# Mutational analysis of a minibinder against ribosome hibernation promoting factor

The target was ribosome hibernation promoting factor from Bacteroidales, a member of a family that helps bacteria store idle ribosomes.

Target sequence: MELTIQSVNFDATEQLKAFAEKKVKKLERFSDDIIQAEVILKVIKPDAASNKDAAVKLLLKHGEAYANKKADTFEEAIDLCTMAIEKQIMKTKSKKERQTTKN

Starting binder, 88 residues: SPEEALERLLEEMMRRAERHLNEMLKDIFGDESEDDREAKEEFFEWFIDTAADTFVYQAVNRLGIPESELPRWIERFKRFLREVFRRQ

In silico complex, binder last:
């Protein structure tokens, strides 16, 4: 899996980048088909509550998964993204299993 | 004390993870299927592993506690979630 992590208008710590990488890579437990992952982290509106934004996009061999979540911390926003994507992967896994029975 | 702070973090993280686990089980499997147990167990293996990573991140990043000091705390966290899952 190719993985990119971008931070927009802030400097993500190495600890935050490692956390995001670890979380996204563990999505591969349920799918060997993840080709590419993109993580975009940004701070939105400095005066707003829950102003840490995370977006995660996965390209799979036979589909895609995407989530965009806001939280008080990037850690929580990333968690919410990976949980939402896990739900999408489980739907795609079920569809993939039907298609693979043709072989 | 560092131990008191870690105890409070553990309680916070257990409550958050319990809420998320219950929500995801409902969203993925619904209320009505008892035949999903094997699939629920596969999901739970992923969930507990990734939830433990979040607990470790918070202990290290918010409290400055070395990972080498966390094994027993991680086991308490996981034991709690296994009990929550067992009730499902």
């Amino acid at each position: 899996m190719e993985l990119t992590i971008q931070s927009v208008n802030f400097d993500a710590t190495e600890q935050l980048k490692a956390f995001a990488e670890k979380k996204v890579k563990k999505l591969e437990r349920f799918s060997d088909d993840i080709i590419q992952a993109e993580v975009i982290l940004k701070v939105i509106k400095p005066d707003a509550a829950s102003n840490k934004d995370a977006a995660v996009k996965l390209l799979l061999k036979h589909g895609e998964a995407y989530a965009n979540k806001k939280a008080d911390t990037f850690e929580e926003a990333i968690d919410l993204c990976t949980m939402a994507i896990e739900k999408q992967i489980m739907k795609t896994k079920s569809k993939k299993e039907r298609q693979t029975t043709k072989n | 004390s560092p131990e008191e702070a870690l105890e409070r973090l553990l309680e916070e993280m257990m409550r958050r993870a319990e809420r998320h686990l219950n929500e995801m089980l409902k969203d993925i499997f619904g209320d009505e299927s008892e035949d999903d147990r094997e699939a629920k167990e596969e999901f739970f293996e992923w969930f507990i592993d990734t939830a433990a990573d979040t607990f470790v991140y918070q202990a290290v990043n918010r409290l400055g506690i070395p990972e080498s000091e966390l094994p027993r705390w991680i086991e308490r966290f996981k034991r709690f979630l296994r009990e929550v899952f067992r009730r499902q």

The site lay along two target helices. One presented Phe19, Leu27 and Phe30 among the basic Lys22, Lys23, Lys26 and Arg29. The other ran from the acidic Glu75, Glu76 and Asp79 to Met83, Glu86, Lys87 and Met90. The binder met this surface with its first two helices.

All structures and outcomes were computed, and none was tested experimentally. In each round, a script mutated the best binder so far, termed the parent, and the variant was compared with it.

## Round 1: leucine in place of Phe47

Phe47, in the binder's second helix, only grazed target Met83. Leucine in its place shifted predicted binding very unfavorably, and the starting design remained the parent. The variant could not be placed reliably on the target. Since the ring made so little contact, it may have served mainly to support the binder's own helices.

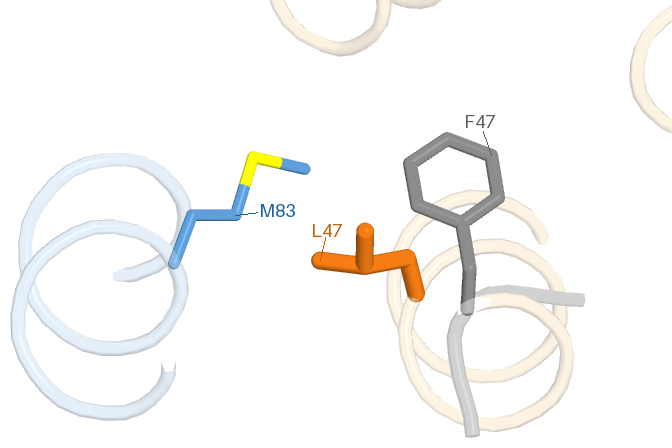
Leucine in place of Phe47 near target Met83, with the old side chain gray, the new one orange and target residues blue. Only one of the repeated predictions is pictured each time, with dashes for its possible hydrogen bonds; the discussion ignores those that don't recur across predictions.

## Round 2: alanine in place of Thr50

Binder Thr50, in the second helix, lay against target Lys26 and shared a backbone hydrogen bond with target Lys23. Predicted affinity decreased sharply with alanine, which was discarded. No dependable complex emerged, perhaps because alanine was too small to fill the space beside these lysines.

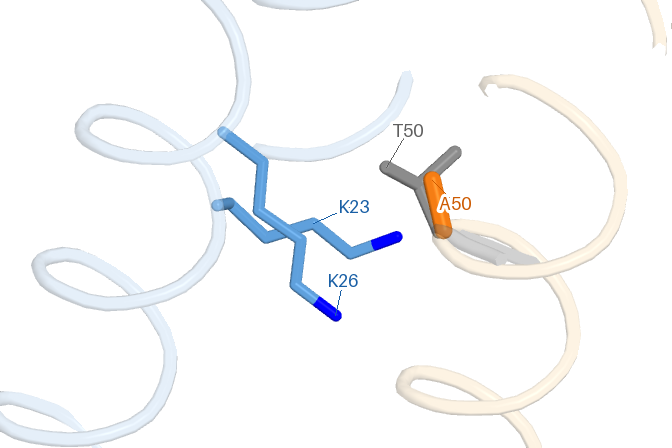
Alanine in place of Thr50, overlaid on the parent's pose, with target Lys23 and Lys26.

## Round 3: histidine in place of Gln58

Further along that helix, binder Gln58 rested on target Glu75 and hydrogen-bonded to it. The histidine variant behaved as an improved binder in the prediction and became the parent. Yet His58 scarcely reached Glu75, and binder Thr54 stopped packing against target Asp79. The contacts did not explain the gain.

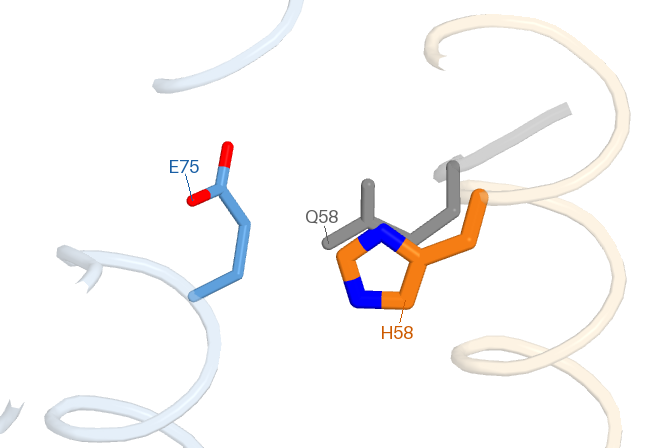
Histidine in place of Gln58, with target Glu75.

## Round 4: phenylalanine in place of Tyr57

Binder Tyr57, in the second helix, covered target Gln15, Phe19 and Glu75, and also hydrogen-bonded to Glu75. With phenylalanine, the modelled interface became much weaker, so tyrosine stayed. The ring kept its neighbours but, lacking a hydroxyl, lost the hydrogen bond. That may have mattered in this parent, although it hardly accounted for so large a fall.

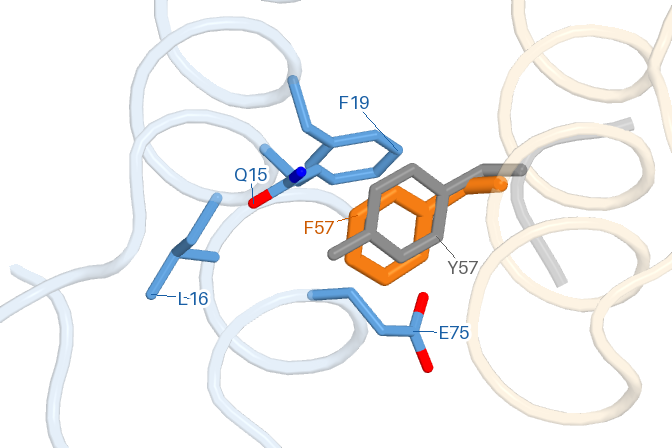
Phenylalanine in place of Tyr57, with target Gln15, Leu16, Phe19 and Glu75.

## Round 5: glutamine in place of Ala51

Binder Ala51, also in the second helix, made only slight contact with target Lys23. Glutamine shifted predicted binding unfavorably, and the parent was retained. Gln51 formed a hydrogen bond to target Asp79 while binder Thr54 lost its own, so in this background the amide appeared merely to exchange one bond for another.

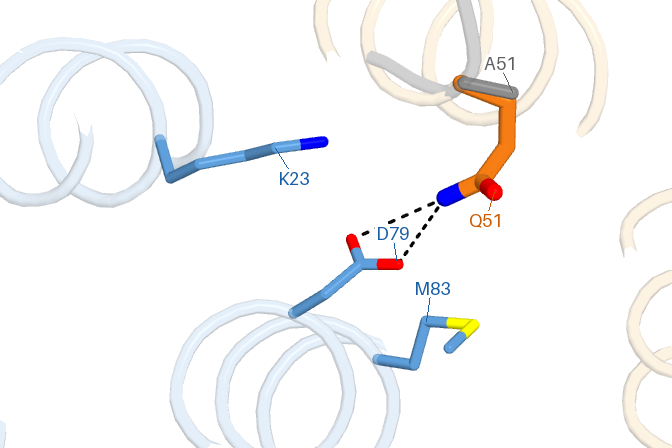
Glutamine in place of Ala51, with target Lys23, Asp79 and Met83.

## Round 6: histidine in place of Arg16 and tyrosine in place of Asp53

In this parent, Arg16 of the binder's first helix just brushed target Glu76, while Asp53 of the second formed salt bridges with target Lys22 and Lys26. Computed affinity decreased steeply following the two mutations, and neither was kept. No credible binding arrangement was found. Removing a carboxylate from between two lysines was a plausible cause, but His16 could also have contributed.

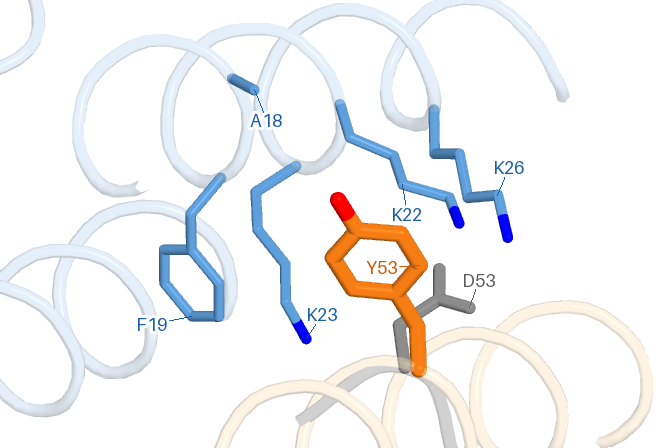
Tyrosine in place of Asp53, overlaid on the parent's pose, with target Phe19, Lys22, Lys23 and Lys26.

## Round 7: alanine in place of Glu42 and arginine in place of His58

Toward opposite ends of the binder's second helix, Glu42 leaned on target Phe30 and His58 lay at the margin of target Glu75. The double variant was predicted to be an improved binder and became the parent.

Ala42 still touched Phe30, while Arg58 lay along Glu75 and formed salt bridges with it and target Glu76. Binder Thr54 gained contact with target Phe19, and binder Tyr57 reached target Leu16 but lost its hydrogen bond to Glu75. A long cation suited the acidic patch, and a methyl group suited an aromatic neighbour, but their contributions could not be separated.

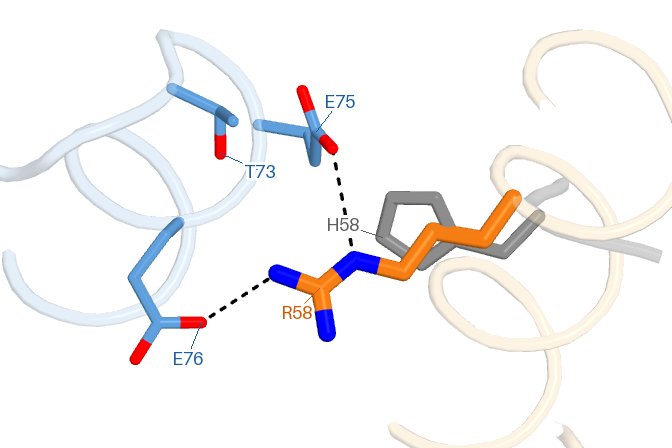
Arginine in place of His58, with target Thr73, Glu75 and Glu76.

## Round 8: lysine in place of Arg16 and tryptophan in place of Ile28

In the binder's first helix, Arg16 now bridged target Glu76 and Asp79, and Ile28 sat against target Lys87 and Met90. Under these mutations the predicted interface became far weaker, and both were dropped.

Lys16 held only Glu76, and Trp28 only Met90. Binder Met24 and Phe29 lost contact with target Glu86 and Met90, respectively. New contacts from binder Thr54 to target Asp79 and binder Arg62 to target Glu75 did not compensate. Lysine may have been unable to span both acids, or the bulky indole may have displaced the helix.

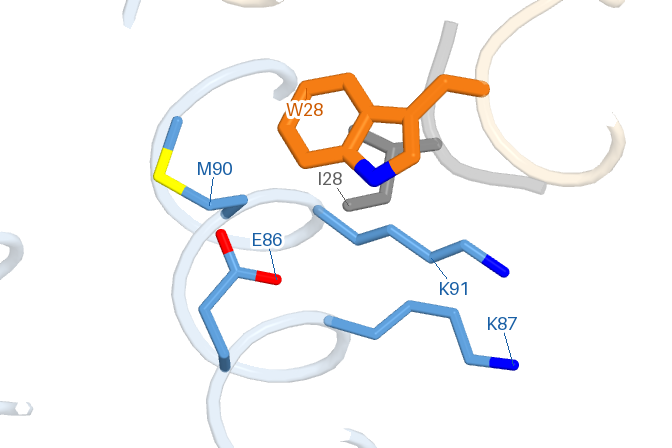
Tryptophan in place of Ile28, with target Glu86, Lys87, Met90 and Lys91.

## Round 9: phenylalanine in place of Tyr57

Binder Tyr57 now contacted target Gln15, Leu16, Phe19 and Glu75 without a hydrogen bond. Phenylalanine, placed in this parent, shifted computed binding very unfavorably and was not adopted. The variant's position on the target was uncertain. With no hydrogen bond to lose, the contacts left this result unexplained.

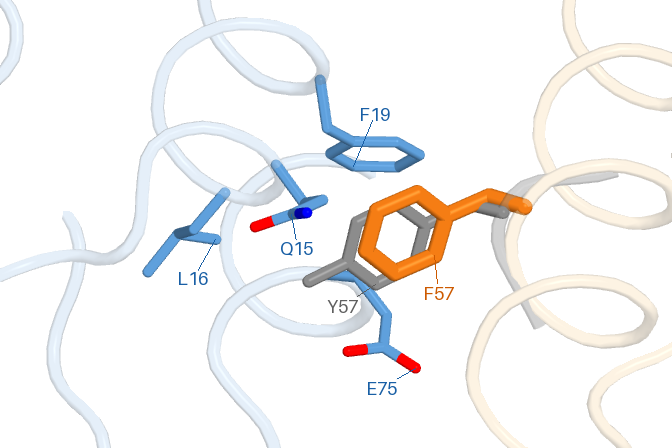
Phenylalanine in place of Tyr57, with target Gln15, Leu16, Phe19 and Glu75.

## Round 10: leucine in place of His20

His20, in the binder's first helix, rested against target Met83. Predicted affinity decreased greatly with leucine, so histidine was retained. No trustworthy complex was obtained. Although leucine would ordinarily suit methionine, the nearby target acids may have favored a polar side chain.

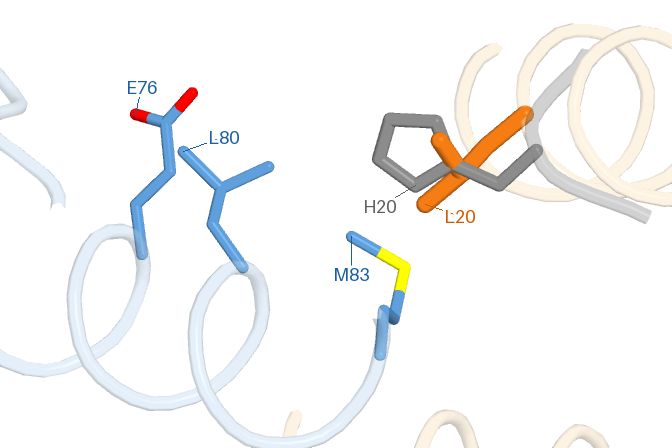
Leucine in place of His20, with target Glu76, Leu80 and Met83.

## Round 11: leucine in place of Ala42 and valine in place of Tyr57

Binder Ala42 touched target Phe30, and binder Tyr57 spread across target Gln15, Leu16, Phe19 and Glu75. The double variant behaved as a severely compromised binder in the calculation and was set aside. It had no well-defined placement. Valine was probably too short to replace the ring, though crowding by Leu42 could not be excluded.

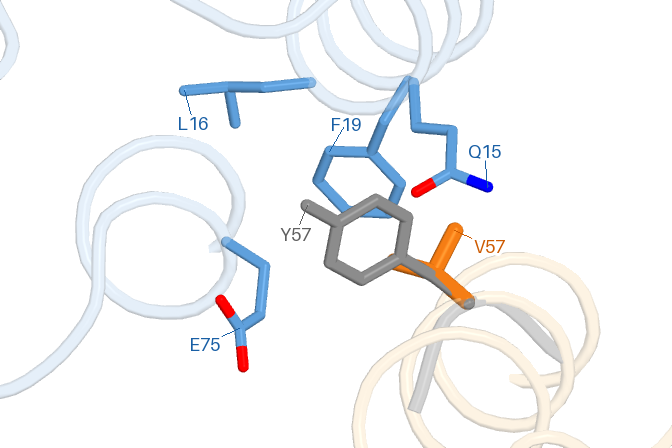
Valine in place of Tyr57, overlaid on the parent's pose, with target Gln15, Leu16, Phe19 and Glu75.

## Round 12: leucine in place of Phe43

Phe43, early in the binder's second helix, lay against target Glu86. With leucine, the modelled interface became much weaker, and the parent stood.

Leu43 touched both Glu86 and target Met90, and binder Arg62 paired with target Glu75. However, binder Trp46 lost its hydrogen bond to the backbone of target Lys26, binder Phe29 left Met90, and binder Glu32 lost a salt bridge to target Arg98. The phenyl ring had probably held its neighbours in position.

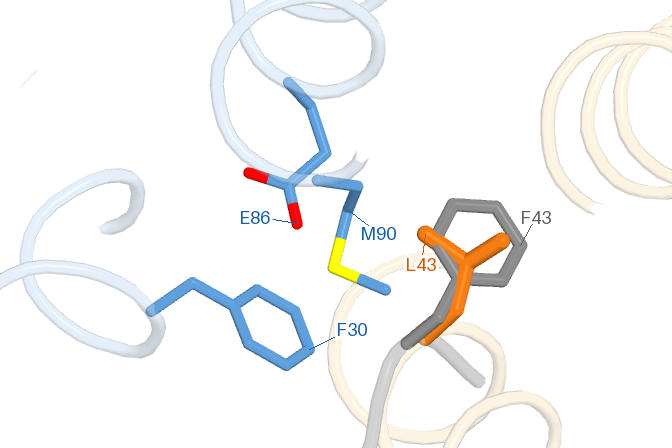
Leucine in place of Phe43, with target Phe30, Glu86 and Met90.

## Round 13: glutamine in place of Ala51 and phenylalanine in place of Tyr57

Binder Ala51 lay at the edge of target Lys23, and binder Tyr57 still covered target Gln15, Leu16, Phe19 and Glu75. Together, the mutations shifted predicted binding favorably, and both passed into the new parent.

Gln51 hydrogen-bonded to target Asp79, and Phe57 preserved the ring's contacts. Binder Arg62 gained a salt bridge to Glu75, while binder Glu32 lost its bridge to target Arg98. Phe57 alone had fared badly in this same parent, so Gln51 may have supplied an anchor that made the hydroxyl dispensable. Since Gln51 alone had also lost ground in an earlier parent, the benefit appeared to depend on context.

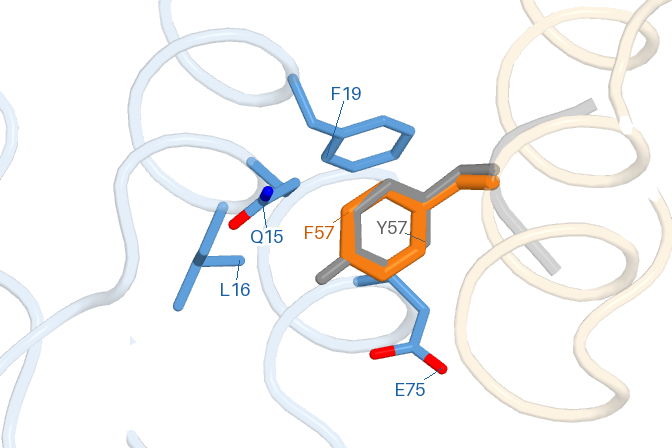
Phenylalanine in place of Tyr57, with target Gln15, Leu16, Phe19 and Glu75.

## Round 14: aspartate in place of Glu45

Glu45, in the binder's second helix, made marginal contact with target Arg29. Predicted affinity was approximately maintained with aspartate, and the parent was unchanged. The shorter Asp45 had no persistent target partner, suggesting that the original contact had contributed little.

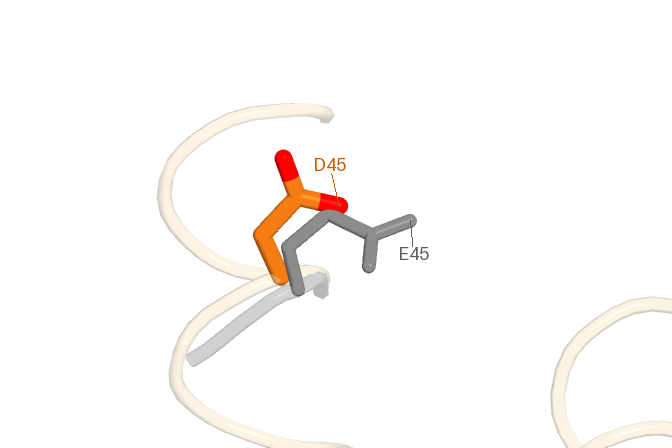
Aspartate in place of Glu45, with no target residue close enough to be drawn.

## Round 15: leucine in place of Phe57 and glutamate in place of Arg62

Binder Phe57 contacted target Gln15, Leu16, Phe19 and Glu75. Binder Arg62, later in the same helix, lay on target Thr73 and paired with Glu75. The variant was predicted to be a badly compromised binder and was rejected. No reliable complex was modelled. Leucine offered less surface than the ring, and Glu62 would have brought a negative charge toward Glu75; either could have been responsible.

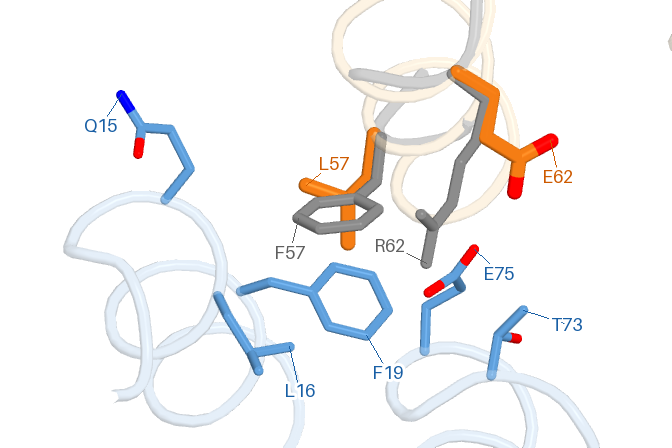
Leucine in place of Phe57 and glutamate in place of Arg62, overlaid on the parent's pose, with target Gln15, Leu16, Phe19, Thr73 and Glu75.

## Round 16: glutamate in place of Gln51 and glutamine in place of Thr54

Binder Gln51 hydrogen-bonded to target Asp79. One turn away, binder Thr54 touched target Phe19 and hydrogen-bonded to target Lys23. Under the two mutations the computed interface became far weaker, and neither was carried forward. The binder's placement was unresolved. Glu51 would likely have repelled Asp79, and Gln54 may have been too long for the threonine's space.

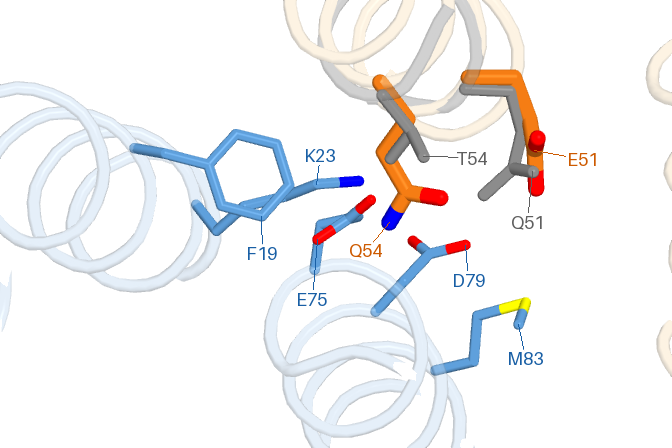
Glutamate in place of Gln51 and glutamine in place of Thr54, overlaid on the parent's pose, with target Phe19, Lys23, Glu75, Asp79 and Met83.

## Round 17: arginine in place of His20 and glutamine in place of Arg58

Binder His20 touched target Met83, and binder Arg58 bridged target Glu75 and Glu76. The pair of mutations shifted predicted binding unfavorably, and the parent was kept.

Arg20 retained Met83 and formed salt bridges with Glu76 and target Asp79, but binder Arg16 lost its bridge to Asp79. Gln58 still touched Glu75 without pairing with either glutamate. Binder Thr54 gained packing and a hydrogen bond with Asp79. Arg20 may have competed with Arg16 rather than replacing the attraction lost at position 58.

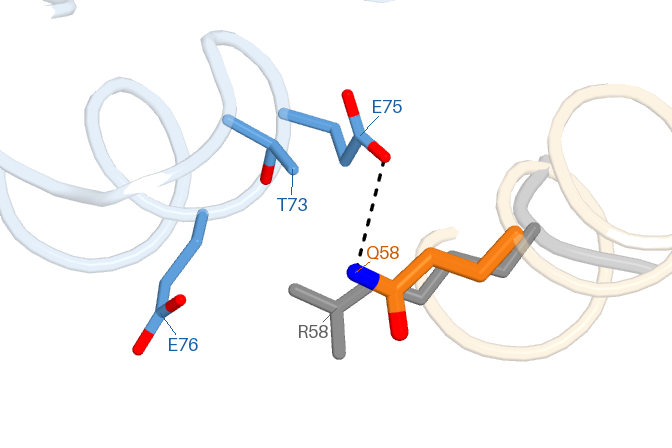
Glutamine in place of Arg58, with target Thr73, Glu75 and Glu76.

## Round 18: histidine in place of Phe29 and valine in place of Thr54

Phe29, in the binder's first helix, packed against target Met90, while binder Thr54 met target Phe19 and hydrogen-bonded to target Lys23. Predicted affinity decreased sharply following these mutations, and both were discarded. The variant could not be positioned with confidence. Valine preserved threonine's shape without its hydroxyl, and histidine made a hydrophobic contact more polar, so either could have weakened the modelled interface.

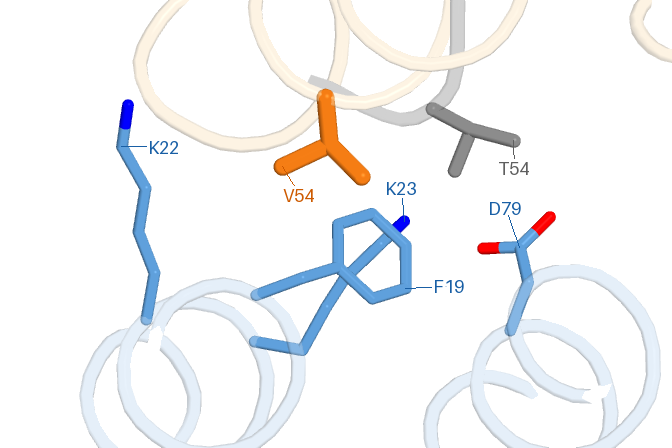
Valine in place of Thr54, overlaid on the parent's pose, with target Phe19, Lys22, Lys23 and Asp79.

## The final design and the requirements of the site

The best design came from round 13. It carried alanine in place of Glu42, glutamine in place of Ala51, phenylalanine in place of Tyr57 and arginine in place of Gln58. It was predicted to bind far better than the starting design, through a confidently modelled interface.

Final binder: SPEEALERLLEEMMRRAERHLNEMLKDIFGDESEDDREAKEAFFEWFIDTQADTFVFRAVNRLGIPESELPRWIERFKRFLREVFRRQ

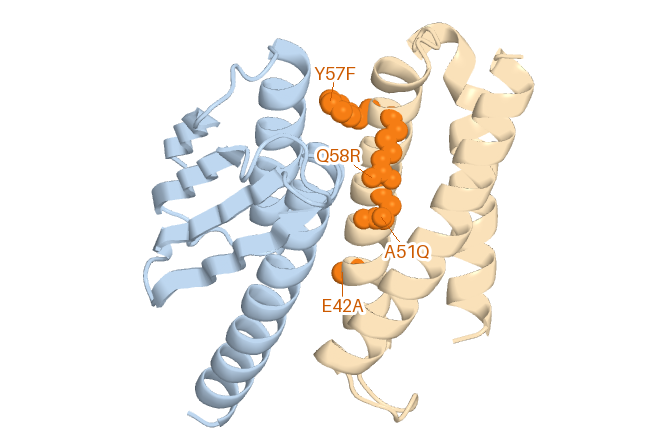
The final complex, with the target pale blue, the binder pale orange and side chains that differ from the start as orange spheres.

The predictions favored complementary charges on both target helices. Binder Arg16, Arg58 and Arg62 served the target's acidic patch of Glu75, Glu76 and Asp79. Binder Asp53 paired with target Lys22 and Lys26, binder Asp49 with target Arg29, and binder Asp27 with target Lys87.

They also favored close packing. Binder Trp46, never varied, spanned both target helices, from Leu27 and Phe30 to Met83 and Glu86. Binder His20, Met24, Ile28 and Phe29 covered the target from Met83 to Met90, and the small Ala42 met target Phe30. The binder was best served by aromatic rings at positions 43, 47 and 57 and compact threonines at 50 and 54 beside target Lys23. Phenylalanine at 57 was favored only alongside Gln51, which hydrogen-bonded to target Asp79.

The predictions argued against replacing those rings with smaller aliphatic residues, trimming Thr50 or making position 20 purely hydrophobic. Less certainly, because the mutations came in pairs, they disfavored acids facing the acidic patch, added bulk at 28, and loss of Asp53 or Thr54.